# Nanobody mutations against a putative glutamine amidotransferase

Target, a putative glutamine amidotransferase: MKFIGITCSVENKKIFLNRDYIESIAKLGFFPLIISPDITEKVIESIDEISGLIISGGGDINPEFYGERNTACKKLVPDERVLAEMKLIEIFIQKEKPVLGICYGMQLMNVFFQGTLYQNIETEIDHTKGSHEIKVVDDFLIKKDVYVVNSSHHQAVKSLGRGLEIFCMAGDGVVEGFYLKGHPFFVGVQWHPERDFSEASLSIWQSFAKKIK

Starting nanobody, numbered sequentially rather than by an antibody scheme: QVQLVESGGGLVQAGGSLRLSCAASGFTRSLGIMAWFRRAPGKEREFVAAIRLDDGSTYYADSVKGRFTISRDHAKNTVSLQMNSLRPEDTAVYYCAAIFPSIYSVSNPSLYLYWGQGTRVTVSA

A model of the two together, with the target as the first chain:
């Protein structure tokens, strides 16, 4: 049995996670382990039992974590989630275990590597709903081509984190995907591959699954 | 495992000096900022000093400016706090703290990810 850790949202006395994430992990033949900040230390103590990590979507990262005041964030993720996920990223990188960051999770990966975010984007493409094209410019994971992906975000990468490499972008220059050079699988995507069966989304899941040991 | 380990604490007379060190080990990538906080008996934890590890910028609490100096020793992979002209009010447990990104409010302890166990400094009158 292969366990894949997946982080979740924290709000007052509740934790929650969209069912699409669980369904995606189960379709790959893995056992999902939901990780709240409350169990992060136990997960770290048991790291050898966990084969990969997914950082799920969420709200906005407190801009303090990338050296800015809040000027345009809408709904902040509690700092405790951000800090717990940074600990998880560090141990999973150290153990060379696959990590996939989705939407907020991609943005957190960027901040972890000392990158920054636009706190709110306004471009010719509406990234808050519907779908749009991305162009894959580096075939590390996905064949170079144009794909259509879903979109549901109002923030984006501003300065790319150190050591990260862009593999795809939207037509307005918004970064839609990156990876960590030199790691077996450390990938962030701005869209939600758990929500559809698009070619780009299936490629992300297949590549992630291939690296699970 | 990643660790921060403080050393250099002890007993010293007012007007004296001590140098604290914080050794960072087990980290696979550069830390963005390291800081010192202290907690005196019966008081809340307070900011002492911080250093941004990319450009060497330093920050100090008003109560220690001119007396304390934070610095980085690349050869030893450590951060040091030189404490001069010590006063009884400096008596506290001193904690090293760190995080990967370079945070905006360096004096806010709730934004730091890793913490050492602390080293006690006692300044006698």
């Amino acid at each position: 049995m292969k366990f894949i850790g997946i982080t979740c949202s924290v709000e007052n006395k509740k934790i929650f996670l969209n069912r699409d994430y669980i369904e995606s992990i189960a379709k790959l033949g893995f056992f999902p382990l939901i990780i709240s900040p409350d169990i992060t230390e136990k997960v770290i103590e048991s790291i050898d039992e966990i084969s990969g990590l997914i950082i799920s979507g969420g709200g906005d990262i407190n801009p303090e974590f990338y050296g800015e005041r809040n000027t345009a964030c809408k709904k902040l993720v509690p700092d405790e989630r951000v800090l717990a996920e940074m600990k998880l990223i560090e141990i999973f990188i150290q153990k060379e275990k696959p990590v996939l960051g989705i939407c907020y999770g991609m943005q957190l990966m960027n901040v972890f590597f000392q990158g920054t975010l636009y706190q709110n984007i306004e471009t010719e493409i509406d990234h808050t709903k519907g779908s749009h094209e991305i162009k894959v410019v580096d075939d590390f994971l996905i064949k170079k081509d144009v794909y259509v992906v879903n979109s549901s975000h109002h923030q984006a990468v501003k300065s790319l984190g150190r050591g990260l490499e862009i593999f795809c972008m939207a037509g307005d220059g918004v970064v839609e995907g990156f990876y960590l050079k030199g790691h077996p699988f450390f990938v962030g995507v701005q869209w939600h591959p758990e929500r559809d069966f698009s070619e780009a989304s299936l490629s992300i899941w297949q590549s992630f699954a291939k690296k699970i040991k | 495992q990643v660790q921060l380990v403080e050393s250099g604490g002890g007993l010293v007379q007012a007007g004296g000096s001590l140098r604290l060190s914080c050794a960072a080990s087990g980290f696979t990538r550069s830390l963005g900022i390291m800081a010192w906080f202290r907690r005196a008996p019966g008081k809340e934890r307070e900011f002492v000093a911080a250093i941004r590890l990319d450009d060497g910028s330093t920050y100090y609490a008003d109560s220690v400016k001119g007396r304390f100096t934070i610095s980085r020793d690349h050869a030893k992979n450590t951060v040091s706090l030189q404490m001069n002209s010590l006063r009884p009010e400096d008596t506290a447990v001193y904690y090293c703290a760190a995080i990967f990104p370079s945070i905006y409010s360096v004096s806010n302890p709730s934004l730091y990810l890793y913490w050492g166990q602390g080293t006690r400094v006692t300044v006698s009158a």

All structures and binding outcomes here are computer predictions, not measurements.

## CDR1 and CDR3 near the target's phenylalanines

Is the R29V mutant predicted to be a weaker or stronger partner than the starting nanobody?

Result: Much weaker, the prediction suggests. In CDR1, binder R29 lies against target F112 and F113. With valine the binder cannot be placed reliably, so no new contacts explain the loss. The starting design remains the current lead.

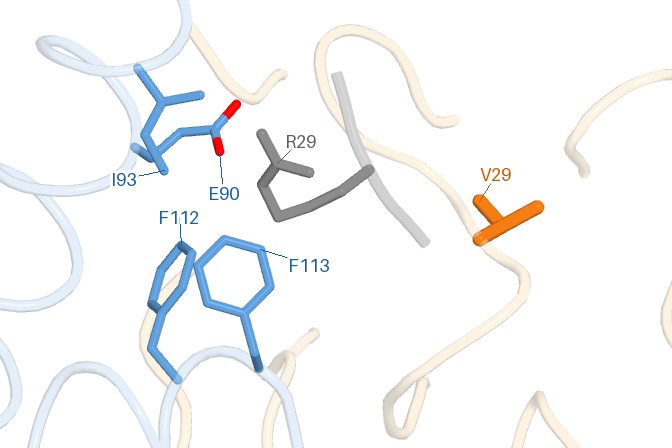
R29V overlaid on the earlier pose near target E90, I93, F112 and F113, with the old side chain gray, the new one orange and target residues blue. Each close-up shows one of several predicted models, with close polar atoms joined by dashes; the description keeps to bonds found in a majority of the models.

Is R29S favourable or unfavourable for predicted binding?

Result: Highly favourable, and this mutant becomes the current lead. Serine gives up arginine's packing on target F112 and F113 and finds no lasting partner. Hydrogen bonds from the binder's Q1 backbone replace binder T28's contacts with target E90 and Q94, and Q1 also meets target I44. Since valine removes arginine too, the benefit may depend on a small, polar residue letting CDR1 settle differently.

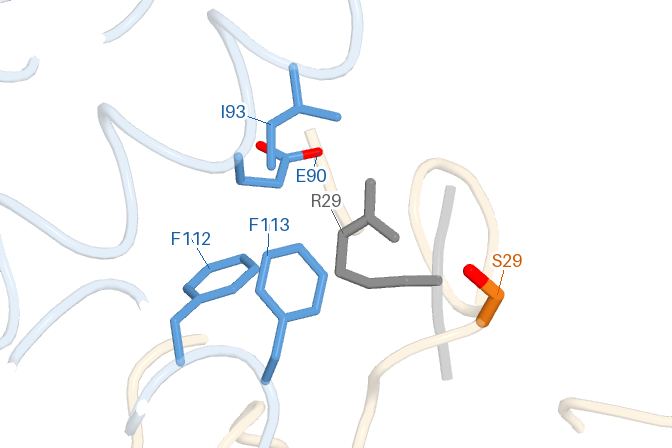
R29S beside target E90, I93, F112 and F113.

Imagine the current lead with L31N and I103M. How would its predicted affinity compare?

Result: Far lower. Binder L31 only grazes target Q114, while binder I103 rests on target F65. The mutant has no dependable pose, and the effect of a more polar position 31 cannot be separated from that of a more flexible 103.

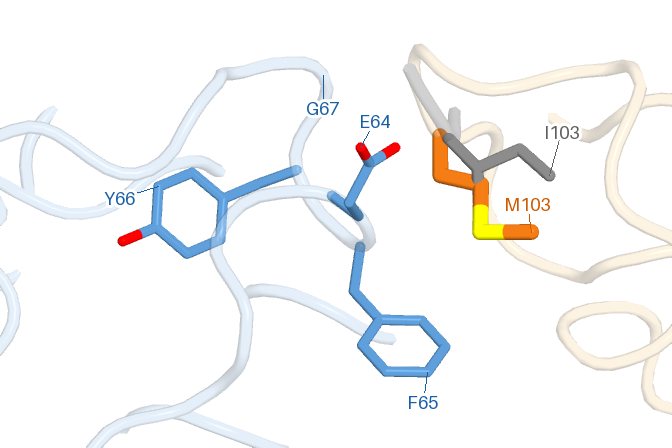
I103M overlaid on the earlier pose, with target E64, F65, Y66 and G67.

## Along the target helix bearing K87 and E90

Does combining F100Y and Y114F make a weaker or stronger predicted partner?

Result: A much weaker one. Binder Y100 keeps phenylalanine's packing on target E90 and F112 and its backbone hydrogen bond to target Q114. At binder position 114, a faint contact with target K87 disappears and one with E90 remains. These small differences do not explain so large a loss.

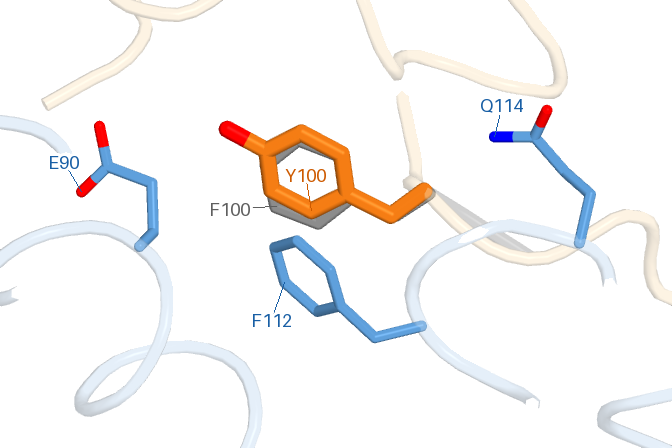
F100Y among target E90, F112 and Q114.

Would you expect Y114N to help or hinder binding?

Result: It is predicted to hinder binding severely. Binder Y114 only brushes target K87 and E90, yet asparagine leaves the complex without a reliable arrangement. The tyrosine may support the shape of CDR3, a role its target contacts would not reveal.

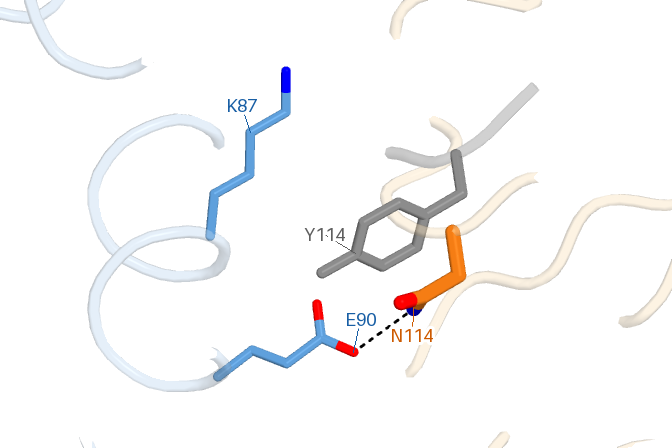
Y114N near target K87 and E90.

Suppose the current lead acquires F27Y and F100E. What happens to its modelled affinity?

Result: It falls. Binder F27 packs against target E90, I93 and F112, and tyrosine loses the F112 contact. Binder E100 retains target F112 and the backbone bond to target Q114 but loses E90. Repulsion between the two glutamates is plausible, although either mutation could be responsible.

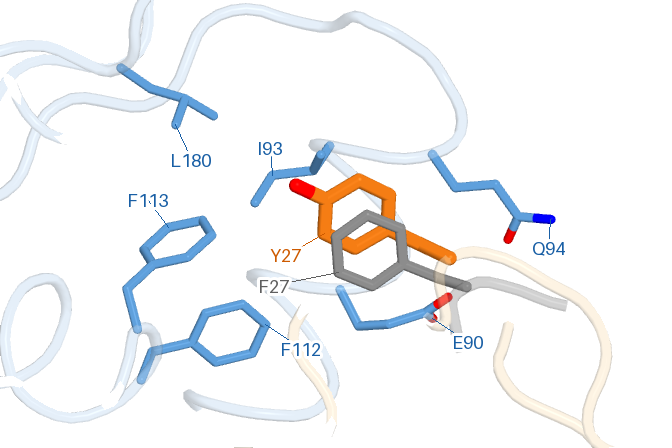
F27Y with target E90, I93, Q94, F112 and F113.

Is the mutant carrying F100Y and L113A predicted to bind more weakly or more strongly?

Result: More weakly. Binder Y100 again preserves the old contacts. Binder L113 nestles against target L83, M86 and K87, whereas alanine only skims L83 and K87, and binder Y114 now leans on K87. Either the reduced hydrophobic packing or the added hydroxyl could account for the decline.

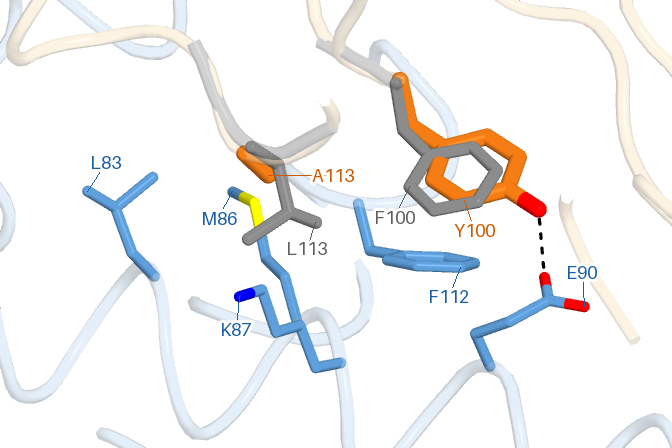
F100Y and L113A against target L83, M86, K87, E90 and F112.

Are S30V and Y114A together favourable or unfavourable for computed binding?

Result: Very unfavourable. Binder V30, like serine, contacts target F113 and hydrogen-bonds through the backbone to target Q114. Binder A114 loses tyrosine's light touch on target K87 and E90. Elsewhere, binder F27 gains target Q94 and binder Q1 leaves target I44. The Y114N result makes the missing tyrosine a suspect, without clearing valine.

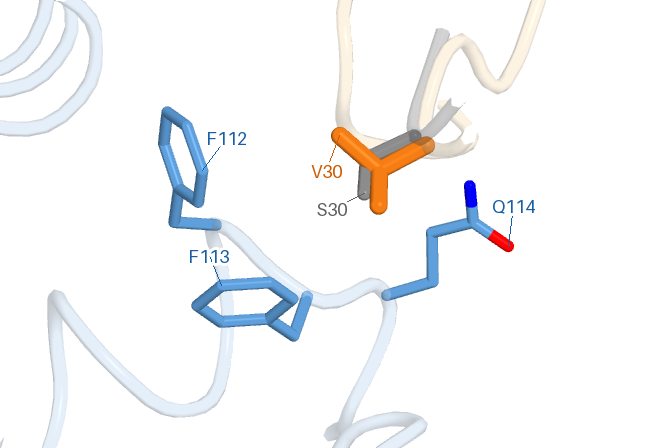
S30V beside target F112, F113 and Q114.

Picture a binder differing from the current lead only by F100I and L113E. How would its predicted affinity compare?

Result: Much lower. Binder F100 sits against target E90 and F112, and binder L113 against target L83, M86 and K87. The mutant yields no trustworthy pose for comparison. Losing an aromatic ring could be costly, as could putting a charge beside leucine and methionine.

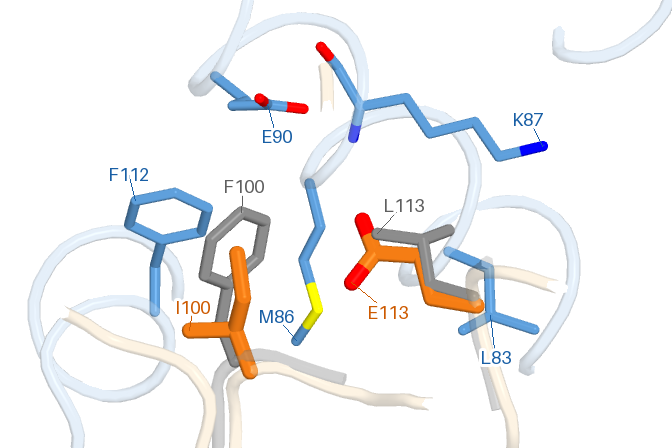
F100I and L113E with target L83, M86, K87, E90 and F112.

## CDR3 and the target's E64 to R69 stretch

Do Y104R and L113A make the nanobody a weaker or stronger predicted partner?

Result: Stronger, and both mutations join R29S in the current lead. Binder R104 keeps tyrosine's backbone-to-backbone hydrogen bond with target E64 and its packing along E64, G67, E68 and R69, and adds a salt bridge to E64. Binder A113 again surrenders most of leucine's packing as binder Y114 meets target K87. Binder V2 gains target E90, while binder Q1, I99 and L111 lose contacts with target E90, F65 and E64, respectively. The salt bridge is a likely source of the gain, but neither mutation is tested alone.

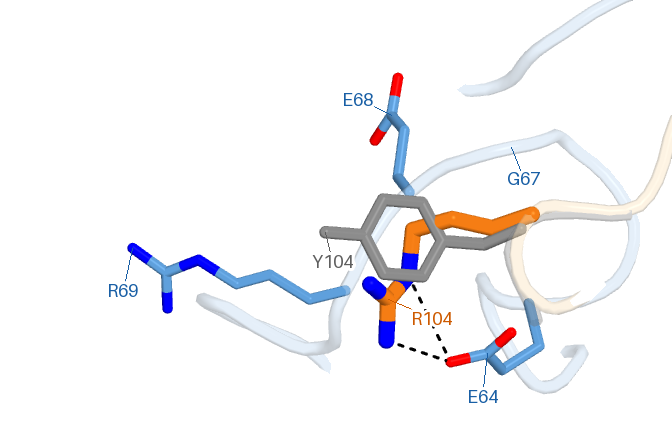
Y104R alongside target E64, G67, E68 and R69.

Is the pairing of F100Y and S102Y favourable or unfavourable for modelled binding?

Result: Strongly unfavourable. In the current lead, binder F100 contacts target E90, F112 and Q114, and binder S102 shares a backbone hydrogen bond with target G67. The mutant's placement is too uncertain to compare. A bulky ring at 102 might disturb the loop, though every mutant containing F100Y has lost ground.

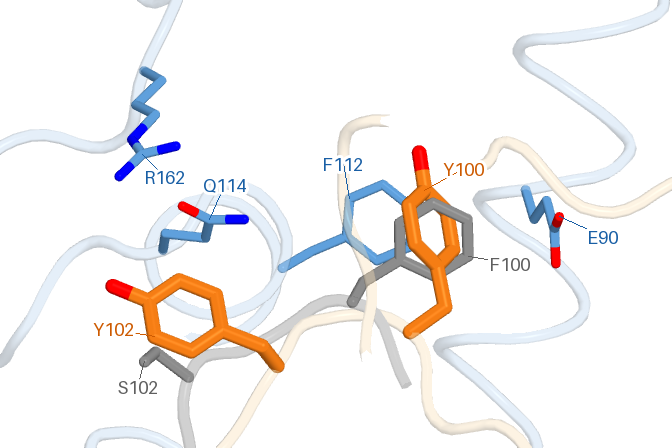
F100Y and S102Y near target E90, F112, Q114 and R162.

## The nonpolar surface around target I93, F112 and M86

Imagine changing the current lead only by F27K. Where would its predicted affinity stand?

Result: Far below the lead's. Binder F27 packs against target E90, I93 and F112 and makes a backbone hydrogen bond to E90. Lysine reaches only target Q94, and binder S30 loses target F113. This site appears to prefer a nonpolar ring to a positive charge, despite the nearby glutamate.

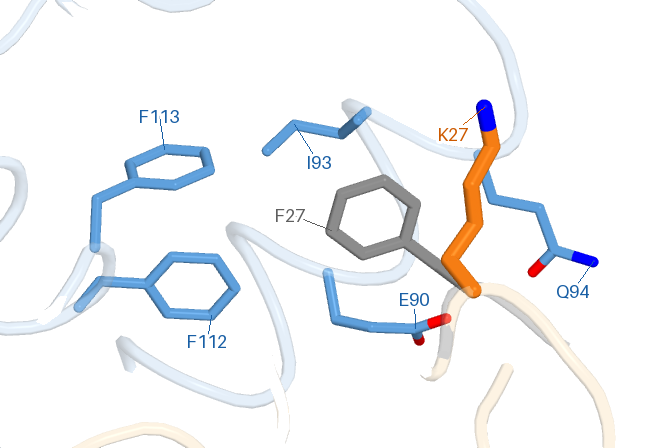
F27K with target E90, I93, Q94, F112 and F113.

Is the P101A mutant expected to be a weaker or stronger partner?

Result: Weaker, by prediction. Binder P101 fits against target F65, M86 and V111, whereas alanine meets M86 and F112 in a shifted pose. Binder S29, L31 and R52 gain contacts with target E90, F112 and Q114, respectively, while binder Q1 and V2 lose their bonds to target Q94 and E90. Proline's ring probably both fills this patch and steadies CDR3.

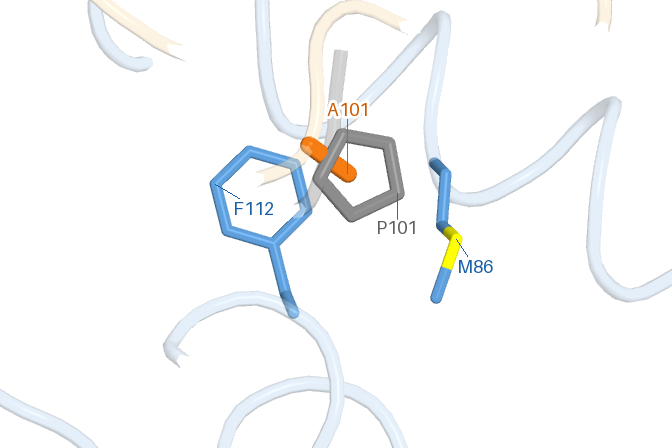
P101A near target M86 and F112, with the old binder overlaid on the new pose.

Would I99P together with L111F help or hinder predicted binding?

Result: They hinder it greatly. Binder I99 rests on target M86 and binder L111 on target F65, but the mutant settles into no convincing pose. Proline may distort the backbone, or phenylalanine may crowd the site; the pair leaves this unresolved.

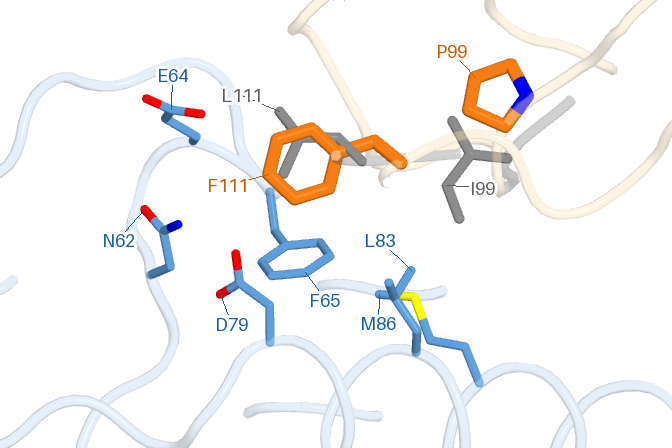
I99P and L111F among target E64, F65, D79, L83 and M86.

## CDR3 around target E64 and G67

Suppose R104K is the only change to the current lead. How would the computed affinity compare?

Result: Much lower. Lysine keeps only the contact with target G67, losing arginine's salt bridge and backbone bond to E64 and its packing on E64, E68 and R69. Binder F100 and S105 also lose backbone bonds to target Q114 and E64, although binder I99 and L111 regain target F65 and E64. Positive charge alone seems insufficient. Arginine and tyrosine both end in flat groups, which may lie along this stretch better than lysine does.

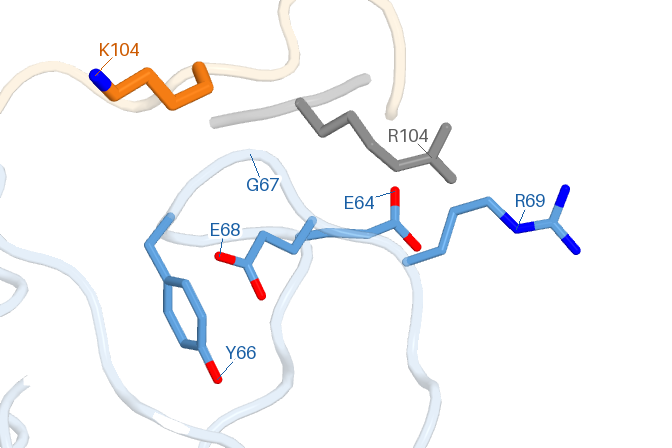
R104K alongside target E64, Y66, G67, E68 and R69.

Is the mutant with S102E and S110G a weaker or stronger predicted partner?

Result: Stronger, and both mutations are kept. Binder E102 trades serine's backbone bond with target G67 for glancing contacts with target E64, F65, Y66, G67 and Q114. Binder G110 grazes target D79 as well as L83, which serine already brushes. Farther away, binder G26 and T28 take over from Q1 and V2 in bonding to target Q94 and E90. The local contacts do not explain the gain, and neither mutation can be credited alone.

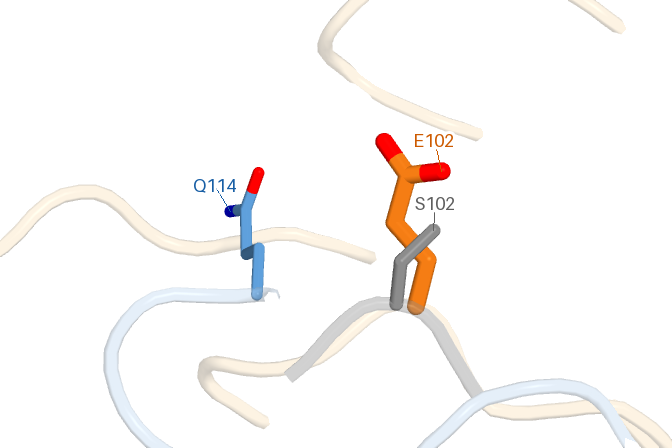
S102E near target Q114.

## The whole interface

The best design overall carries R29S, S102E, Y104R, S110G and L113A. Its interface is modelled with confidence, and it is predicted to bind far better than the starting nanobody.

Final sequence: QVQLVESGGGLVQAGGSLRLSCAASGFTSSLGIMAWFRRAPGKEREFVAAIRLDDGSTYYADSVKGRFTISRDHAKNTVSLQMNSLRPEDTAVYYCAAIFPEIRSVSNPGLYAYWGQGTRVTVSA

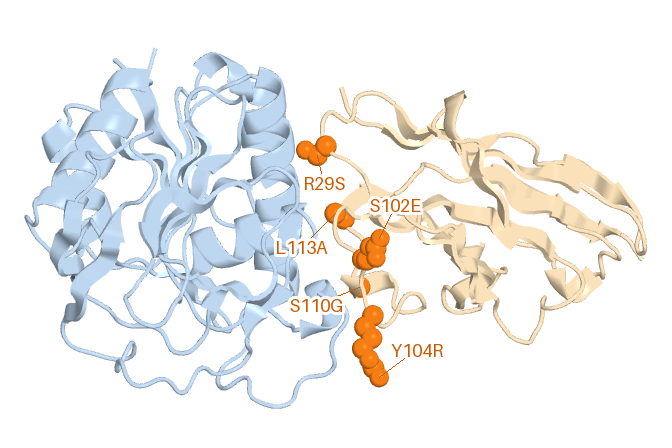
The final complex, with the target pale blue, the binder pale orange and side chains that differ from the start as orange spheres.

The predictions favour a hydrophobic CDR3 core, with binder I99, F100, P101, I103 and L111 covering target F65, M86, V111 and F112. The case for proline at 101 rests on a single mutation; the others are changed only in pairs. Beside this core, the preferred design has arginine at 104, which joins binder S105 in holding target E64, while binder D54 forms a salt bridge with target R162.

In CDR1, the predictions favour phenylalanine at 27 and a small, polar serine at 29. In the final complex, binder T28 and S29 hydrogen-bond to target E90, and binder G26 to target Q94. In CDR3, glutamate at 102, glycine at 110 and alanine at 113 are accommodated in the combinations kept, and tyrosine at 114 is worth retaining despite its modest contacts.

The clearest changes to avoid for predicted binding are valine at binder position 29, lysine at 27 or 104, alanine at 101 and asparagine at 114. Replacing binder F100 also looks risky, since every combination that does so fares worse.